User: The target is Gas vesicle K, and its site is a largely helical surface mixing hydrophobic and charged side chains.

Target sequence: MKLEINDQELKHGLLGLVLAIVEVVRDTLKIQSVKRMEGGNLTEEQIERLGNALMELDKAIDQIKEEQGVSEAVRSVRDGLDDLVNRMIQTVSSPVAIAEKPRILANE

Starting 84-residue minibinder: SKGKKFAEKNKKKYDKYDDKYLGKYGIKIEKLIEKLSDEDDLLEFVKFFGKLFKKAQALDDKDDVDDFLDIAENVKKELKKLVS

Predicted starting complex, target first:
Amino acid sequence: MKLEINDQELKHGLLGLVLAIVEVVRDTLKIQSVKRMEGGNLTEEQIERLGNALMELDKAIDQIKEEQGVSEAVRSVRDGLDDLVNRMIQTVSSPVAIAEKPRILANE
Amino acid sequence: SKGKKFAEKNKKKYDKYDDKYLGKYGIKIEKLIEKLSDEDDLLEFVKFFGKLFKKAQALDDKDDVDDFLDIAENVKKELKKLVS
């Protein structure tokens, strides 16, 4: 029986969900940086620090998405959170049972 | 400098987003947390990043840059734990 489920595809789905949430946090910070810059009380040094922090956060997220091969999964989650929440629940019910009990083998 | 240029680039891209848009994401994150079990490692990451989302959303025009930078650093720090 060759019904081995690719653990890496499961990992990609779960990681894609978490990274999509991380990207929402990053986007929130970008929006807030714009509001602060428009508020007019920031020095050029403070603007530089905000930009550097956001740029480094972008790089960290992009590096992980590339290293883990999850860019498409993240894009899918961002495009349809309600649909992906339903798929994630369906996947988590199946793969979480497998992940919580790795000794329960999918028979080969 | 690179930081200032990147911040100015974000101004053009993110100027049209508002608090209503961010509130919609907050509601979706909270519903996701309700559906996950307490024993799920994914739940702990989702709860932590959801907390950081709320902190970022609540940033106030009186907060100095340090509060912003603390949130960004916490995101980066926990992101590294996710893949280690």

How should I read the comparisons?

Model: Every structure and binding change here comes from computer modelling of the interface, with nothing measured. Each design is built on and compared with the parent sequence, meaning the best one so far.

User: Is the E8P variant a stronger binder?

Model: No, it's predicted to be far weaker. Binder E8, in helix 1, rests against target M37, while proline keeps no steady contact. The pose shifts, and binder G3 and K4 lose polar links to the target. Proline probably disturbs the helix that positions them.

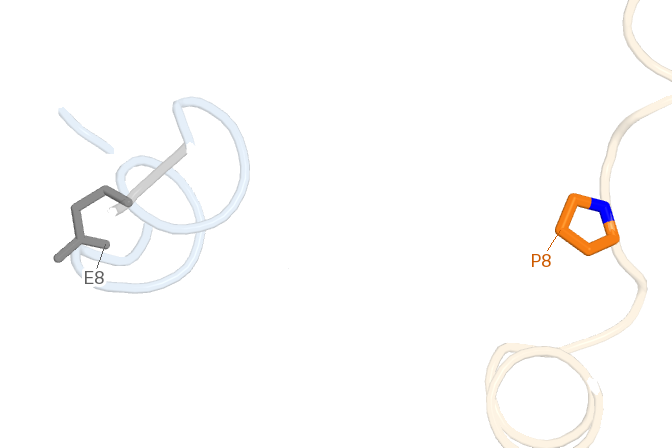
E8P is shown with the old binder overlaid on the new pose, old side chain gray and new orange; target residues, otherwise blue, are too distant to appear. Each close-up shows one of several predicted models, with close polar atoms joined by dashes; a bond that most other predictions lack is treated as absent in the text.

User: Do S1N, K28R, F49W and V83S make this a weaker binder?

Model: Yes, far weaker in the prediction. In binder helix 3, F49 contacts target V18 and V22, but tryptophan keeps only V22, perhaps because its larger ring fits poorly. Binder N1 also lacks serine's hydrogen bond to target E48. Binder R28 retains the salt bridge to target D82, and S83 still meets target I64. No swap can be blamed alone.

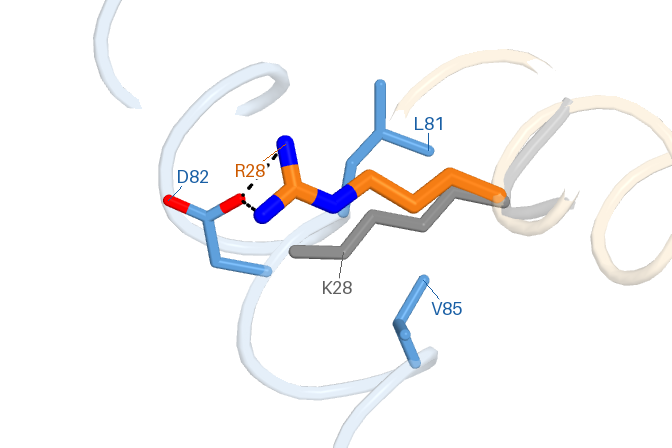
K28R appears with target L81, D82 and V85, the old binder overlaid on the new pose.

User: Give a verdict on Y25L, D63A and F68L: tighter, looser, or the same?

Model: Tighter, as modelled, so this becomes the parent sequence. In binder helix 2, L25 keeps target V24 and trades L81 for V85 and L105. In helix 4, L68 keeps target S33 and L50 and trades L29 and L54 for Q32. Loop residue A63 preserves the hydrogen bond to target R36, which uses the backbone.

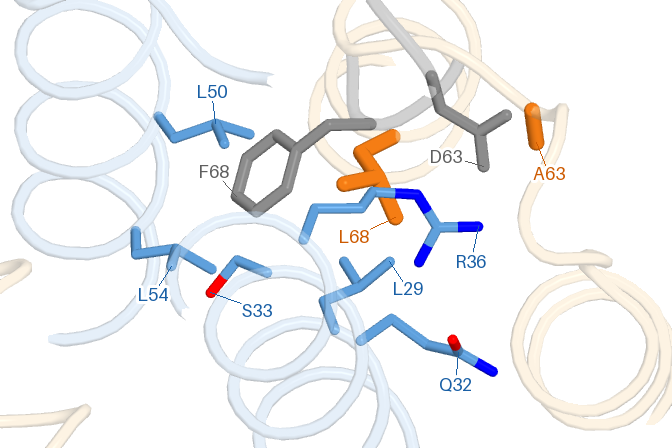
F68L and D63A are shown with target L29, Q32, S33, R36, L50 and L54.

User: Is the L68F revertant a stronger binder?

Model: No, it's expected to bind about as well, so leucine stays. Both side chains meet target Q32, S33 and L50, with phenylalanine adding R36. This suggests the previous gain owes more to Y25L or D63A.

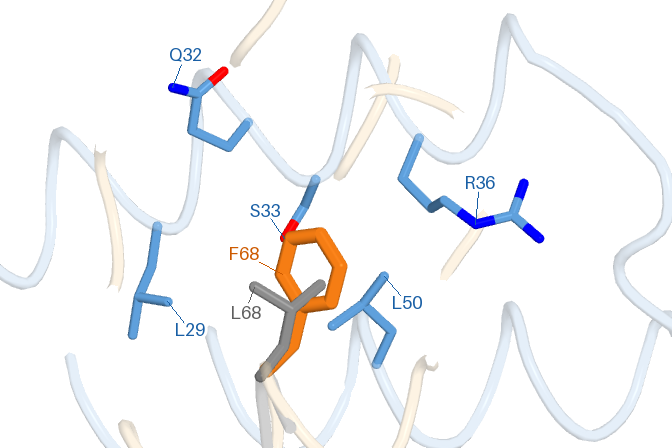
L68F appears among target L29, Q32, S33, R36 and L50.

User: Would G3F, F6M, L68E and K76S weaken binding?

Model: Yes, computed binding is weaker. Binder F6 lies against target K30, G51, L54 and M55, and methionine holds none of them. Binder S76 drops the salt bridge to target E56, while F3 exchanges backbone hydrogen bonds for packing. Binder E68 gains a hydrogen bond to target S33 and a salt bridge to R36, apparently too little compensation.

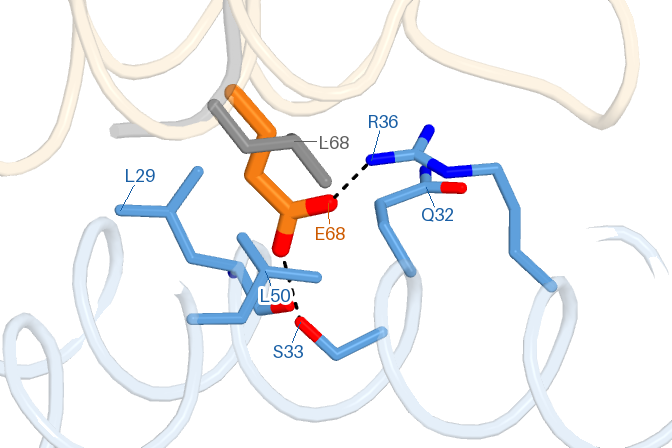
L68E is drawn with target L29, Q32, S33, R36 and L50.

User: Tighter, looser, or the same for A56M, D60N and L69I?

Model: About the same by prediction, and the parent sequence stays. The pose shifts, with binder M56 meeting target V25 where alanine meets T28 and Q32. Binder N60 keeps the backbone bond to target R36, and I69, hydrophobic like leucine, still contacts target R49 and L50.

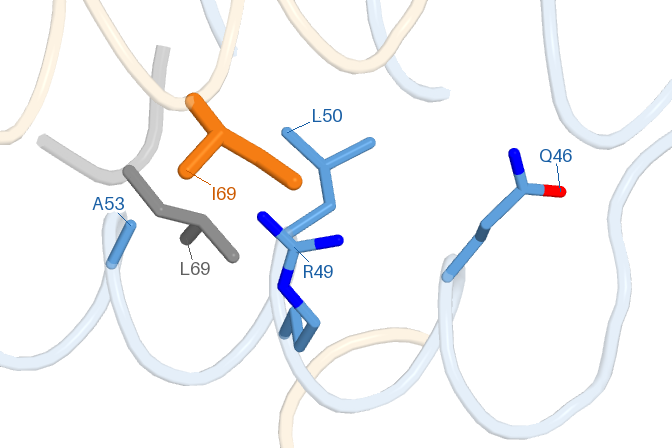
L69I is shown with target Q46, R49, L50 and A53.

User: Is the design with F6W, D19R and L22I stronger?

Model: No, it's modelled as weaker. In binder helix 2, R19 replaces a salt bridge to target K35 with a probably repulsive pairing of positive charges, and I22 only grazes target I31, which leucine sits against. Binder W6 keeps phenylalanine's contacts and adds a hydrogen bond to target D58, without rescuing the combination.

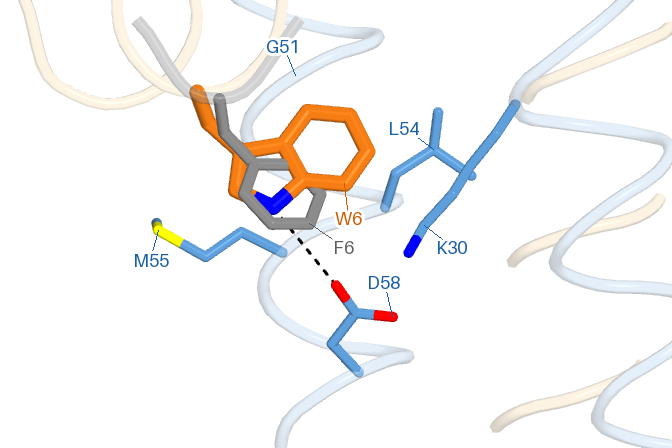
F6W appears with target K30, G51, L54, M55 and D58.

User: Can you tell me whether E8D, I33L, L36F and V46L weaken it?

Model: Yes, predicted binding is weaker. Binder loop residue L36 touches target L17, a contact phenylalanine loses. Binder L46 retains valine's partners, target L17, V18 and I21, while binder D8 and L33 have no lasting contact. Binder K4 also loses its salt bridge to target E44, so the cause may be distributed.

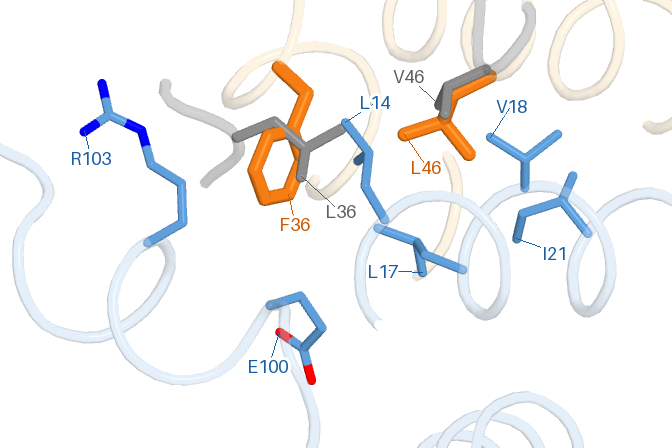
V46L and L36F are shown with target residues including L14, L17, V18 and I21.

User: What's the verdict on Y21T, L52F and V65Y?

Model: Far looser, according to the model. In the parent sequence, binder Y21 contacts target V85 and I104, L52 meets target V25, and V65 sits against target L42, Q46 and L50. The new design has no reliable predicted placement, so its contacts cannot explain the drop.

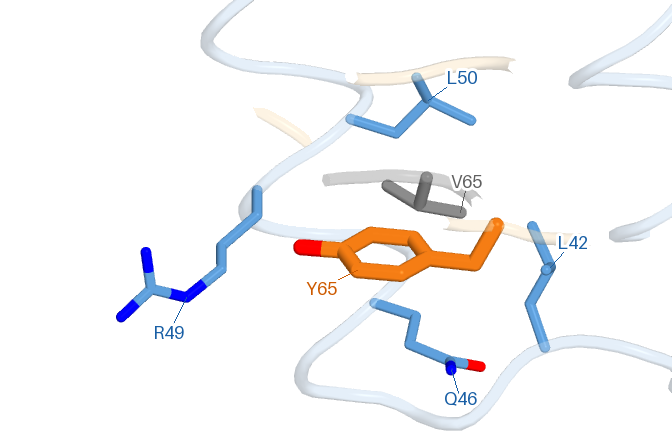
V65Y is drawn with target L42, Q46, R49 and L50.

User: Do K24R, K28E, L42Y and D61P give a stronger binder?

Model: Yes, stronger in the prediction, and all four enter the parent sequence. In binder helix 3, Y42 keeps target L14 and trades K11 for L15 and V18, plausibly suiting a broad ring. Binder R24 adds target V85 alongside M88, while E28 keeps target L84 but loses M88. Loop position 61 still only skims target R36. The credit belongs to the set.

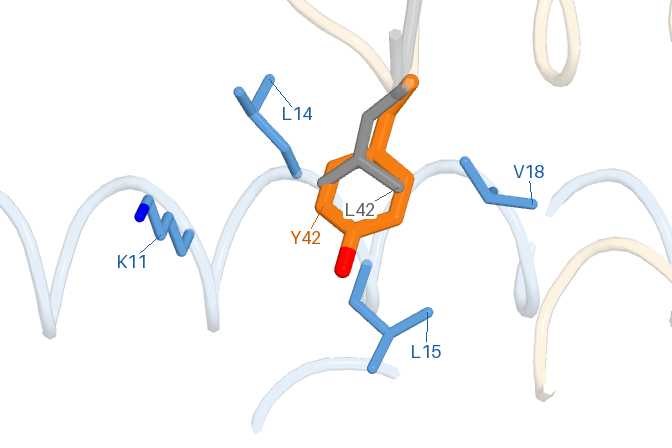
L42Y appears with target K11, L14, L15 and V18.

User: Is binding weaker with F49T, L59H and L69Y?

Model: Yes, far weaker as computed. Binder F49 nestles against target V18, I21 and V22, which small, polar threonine scarcely reaches, probably leaving the patch underfilled. Binder H59 also loses leucine's contact with target Q32, and Y69 trades target L50 for A53.

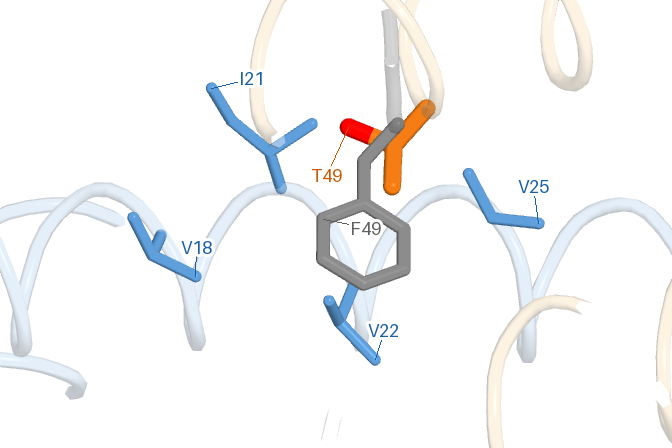
F49T is shown with target V18, I21, V22 and V25.

User: Give a verdict on A7E, Y17A, F49R and L52F.

Model: Far looser is the prediction, with a shifted pose. Binder R49 leaves the hydrophobic patch, where burying a charge would likely be costly. Binder F52 loses leucine's contact with target V25, and A17 loses tyrosine's hydrogen bond to target R78, although E7 gains target M37.

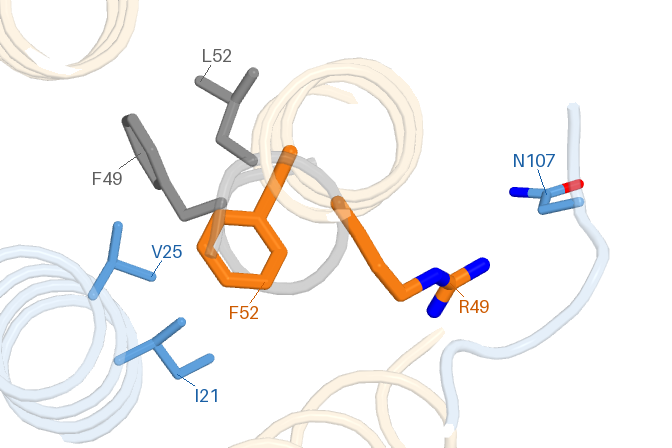
F49R and L52F appear with target I21, V25 and N107, the old binder overlaid on the new pose.

User: Is the design with Y14H, L52I, L69Q and A72G stronger?

Model: No, it's expected to be far weaker. Binder Y14 hydrogen-bonds to target D27 and leans on K30 and I31, whereas histidine merely brushes I31. Binder I52 loosens against target V25, Q69 against target R49 and L50, and the pose moves. Glycine at 72 may also destabilize binder helix 4.

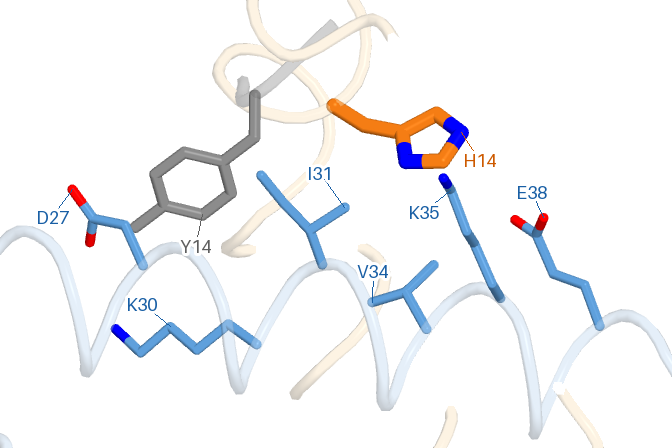
Y14H is drawn with target D27, K30, I31, V34, K35 and E38.

User: Does L69V alone make a weaker binder?

Model: Not weaker, just about equivalent in the model, so the parent sequence stands. Valine keeps target L50 and trades R49 for A53, suggesting this helix 4 position tolerates a smaller hydrophobic side chain.

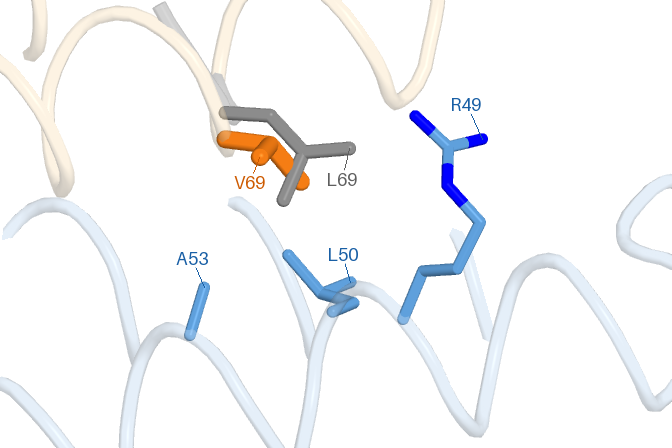
L69V appears with target R49, L50 and A53.

User: Tighter, looser, or the same for A7I, L52P, K76E and V83A?

Model: Far looser, as predicted. Binder I7 makes fuller contact than alanine, including target V34, M37 and L50, and A83 retains target I64. However, binder P52 loses target V25 and may kink helix 3, while E76 turns the salt bridge with target E56 into a meeting of negative charges. These costs probably outweigh the added packing.

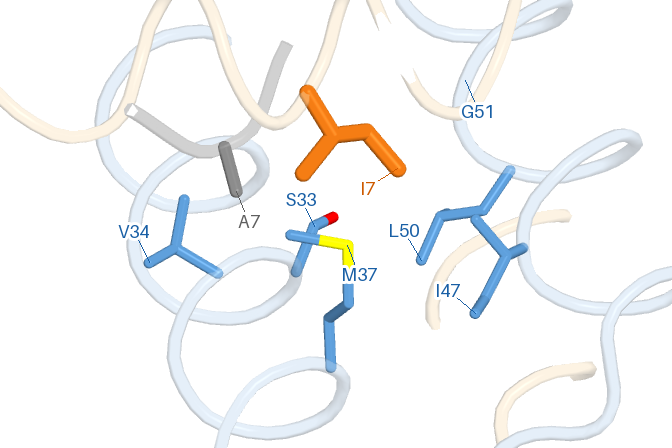
A7I is shown with target S33, V34, M37, I47, L50 and G51, the old binder overlaid on the new pose.

User: Is the Y14K variant a stronger binder?

Model: Yes, it's predicted to be stronger and becomes the parent sequence. Lysine gives up tyrosine's hydrogen bond to target D27, but lies along target I31 and V34 and forms a salt bridge with E38, replacing the one from binder K11. Neighbouring binder K13 now pairs with target D27. Lysine's greasy stem and charged tip seem suited to this hydrophobic stretch flanked by acids.

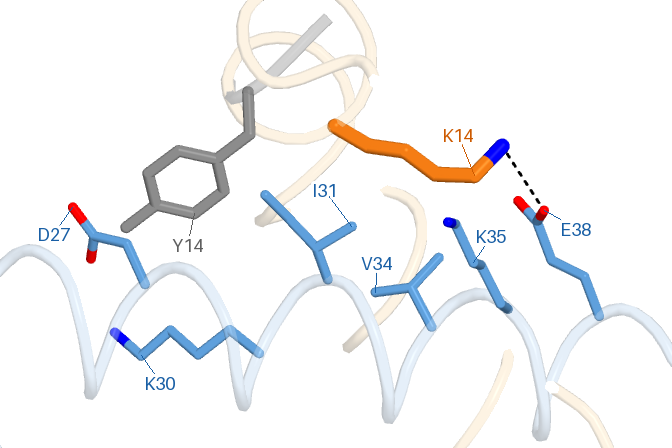
Y14K appears with target D27, K30, I31, V34, K35 and E38.

User: Might N10V, D18N and K62Y weaken binding?

Model: Yes, modelled binding is weaker. Binder V10 keeps target K30 and adds I31 and V34, but binder K13 loses I31 and K14 loses V34, perhaps through competition for the same surface. Binder loop positions 18 and 62 make little or no contact either way.

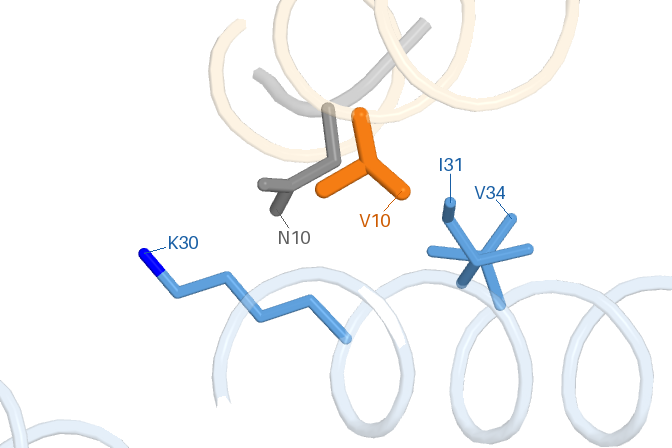
N10V is shown with target K30, I31 and V34.

User: What's your verdict on L32F, G50R, L68H and A72Y?

Model: Looser, by prediction. Binder F32 adds target L17, and Y72 reaches target L29, A53 and L54 and hydrogen-bonds to S33, where alanine has only faint contacts. Binder R50 stays marginal. Meanwhile, binder H68 loses target S33, V46 loses target L17, and L52 loses target V25. The added bulk may displace existing packing, though the contacts don't settle it.

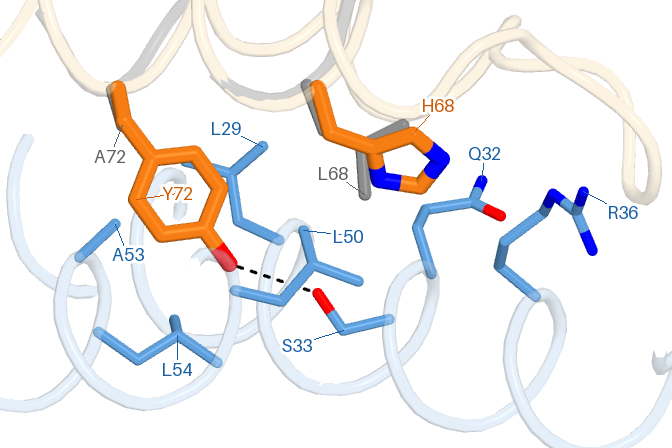
L68H and A72Y appear with target L29, Q32, S33, R36, L50, A53 and L54.

User: Which design is best overall?

Model: The one carrying Y14K, K24R, Y25L, K28E, L42Y, D61P, D63A and F68L. It is predicted to bind far better than the start, with a confidently modelled interface.

Its sequence: SKGKKFAEKNKKKKDKYDDKYLGRLGIEIEKLIEKLSDEDDYLEFVKFFGKLFKKAQALDPKADVDDLLDIAENVKKELKKLVS

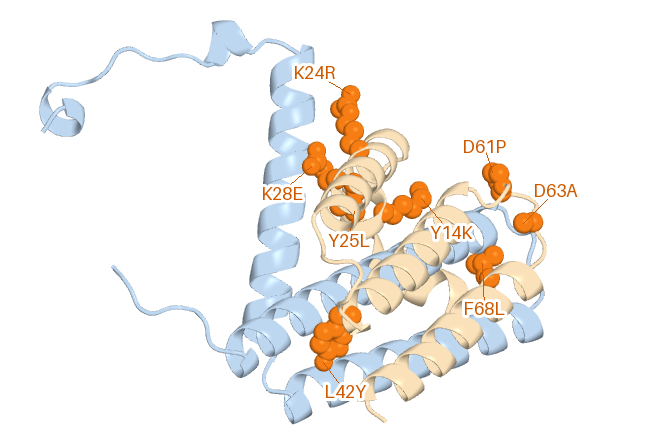
The whole final complex shows the target in pale blue and the binder in pale orange, with side chains that differ from the start as orange spheres.

User: What does this target want from a binder?

Model: The predictions favor hydrophobic coverage of the target helix running from L14 to V25. Binder helix 3 supplies it through Y42, V46, F49 and L52. Every design replacing F49 or L52 fares far worse, although always with other swaps present. In binder helix 2, they favor leucine at 25 against target V24 and V85, with the long R24 nearby. Against target L50, binder position 68 accepts leucine or phenylalanine, and 69 accepts leucine, isoleucine or valine.

Around that core, the predictions favor complementary charges. The clearest case is binder K14 facing target E38, the only gain traced to a single swap. Keeping binder D19 opposite target K35 and binder K76 opposite target E56 also looks useful. They disfavor proline within binder helices, charge reversals at those salt bridges, and bulkier side chains that gain contacts while their neighbours lose them.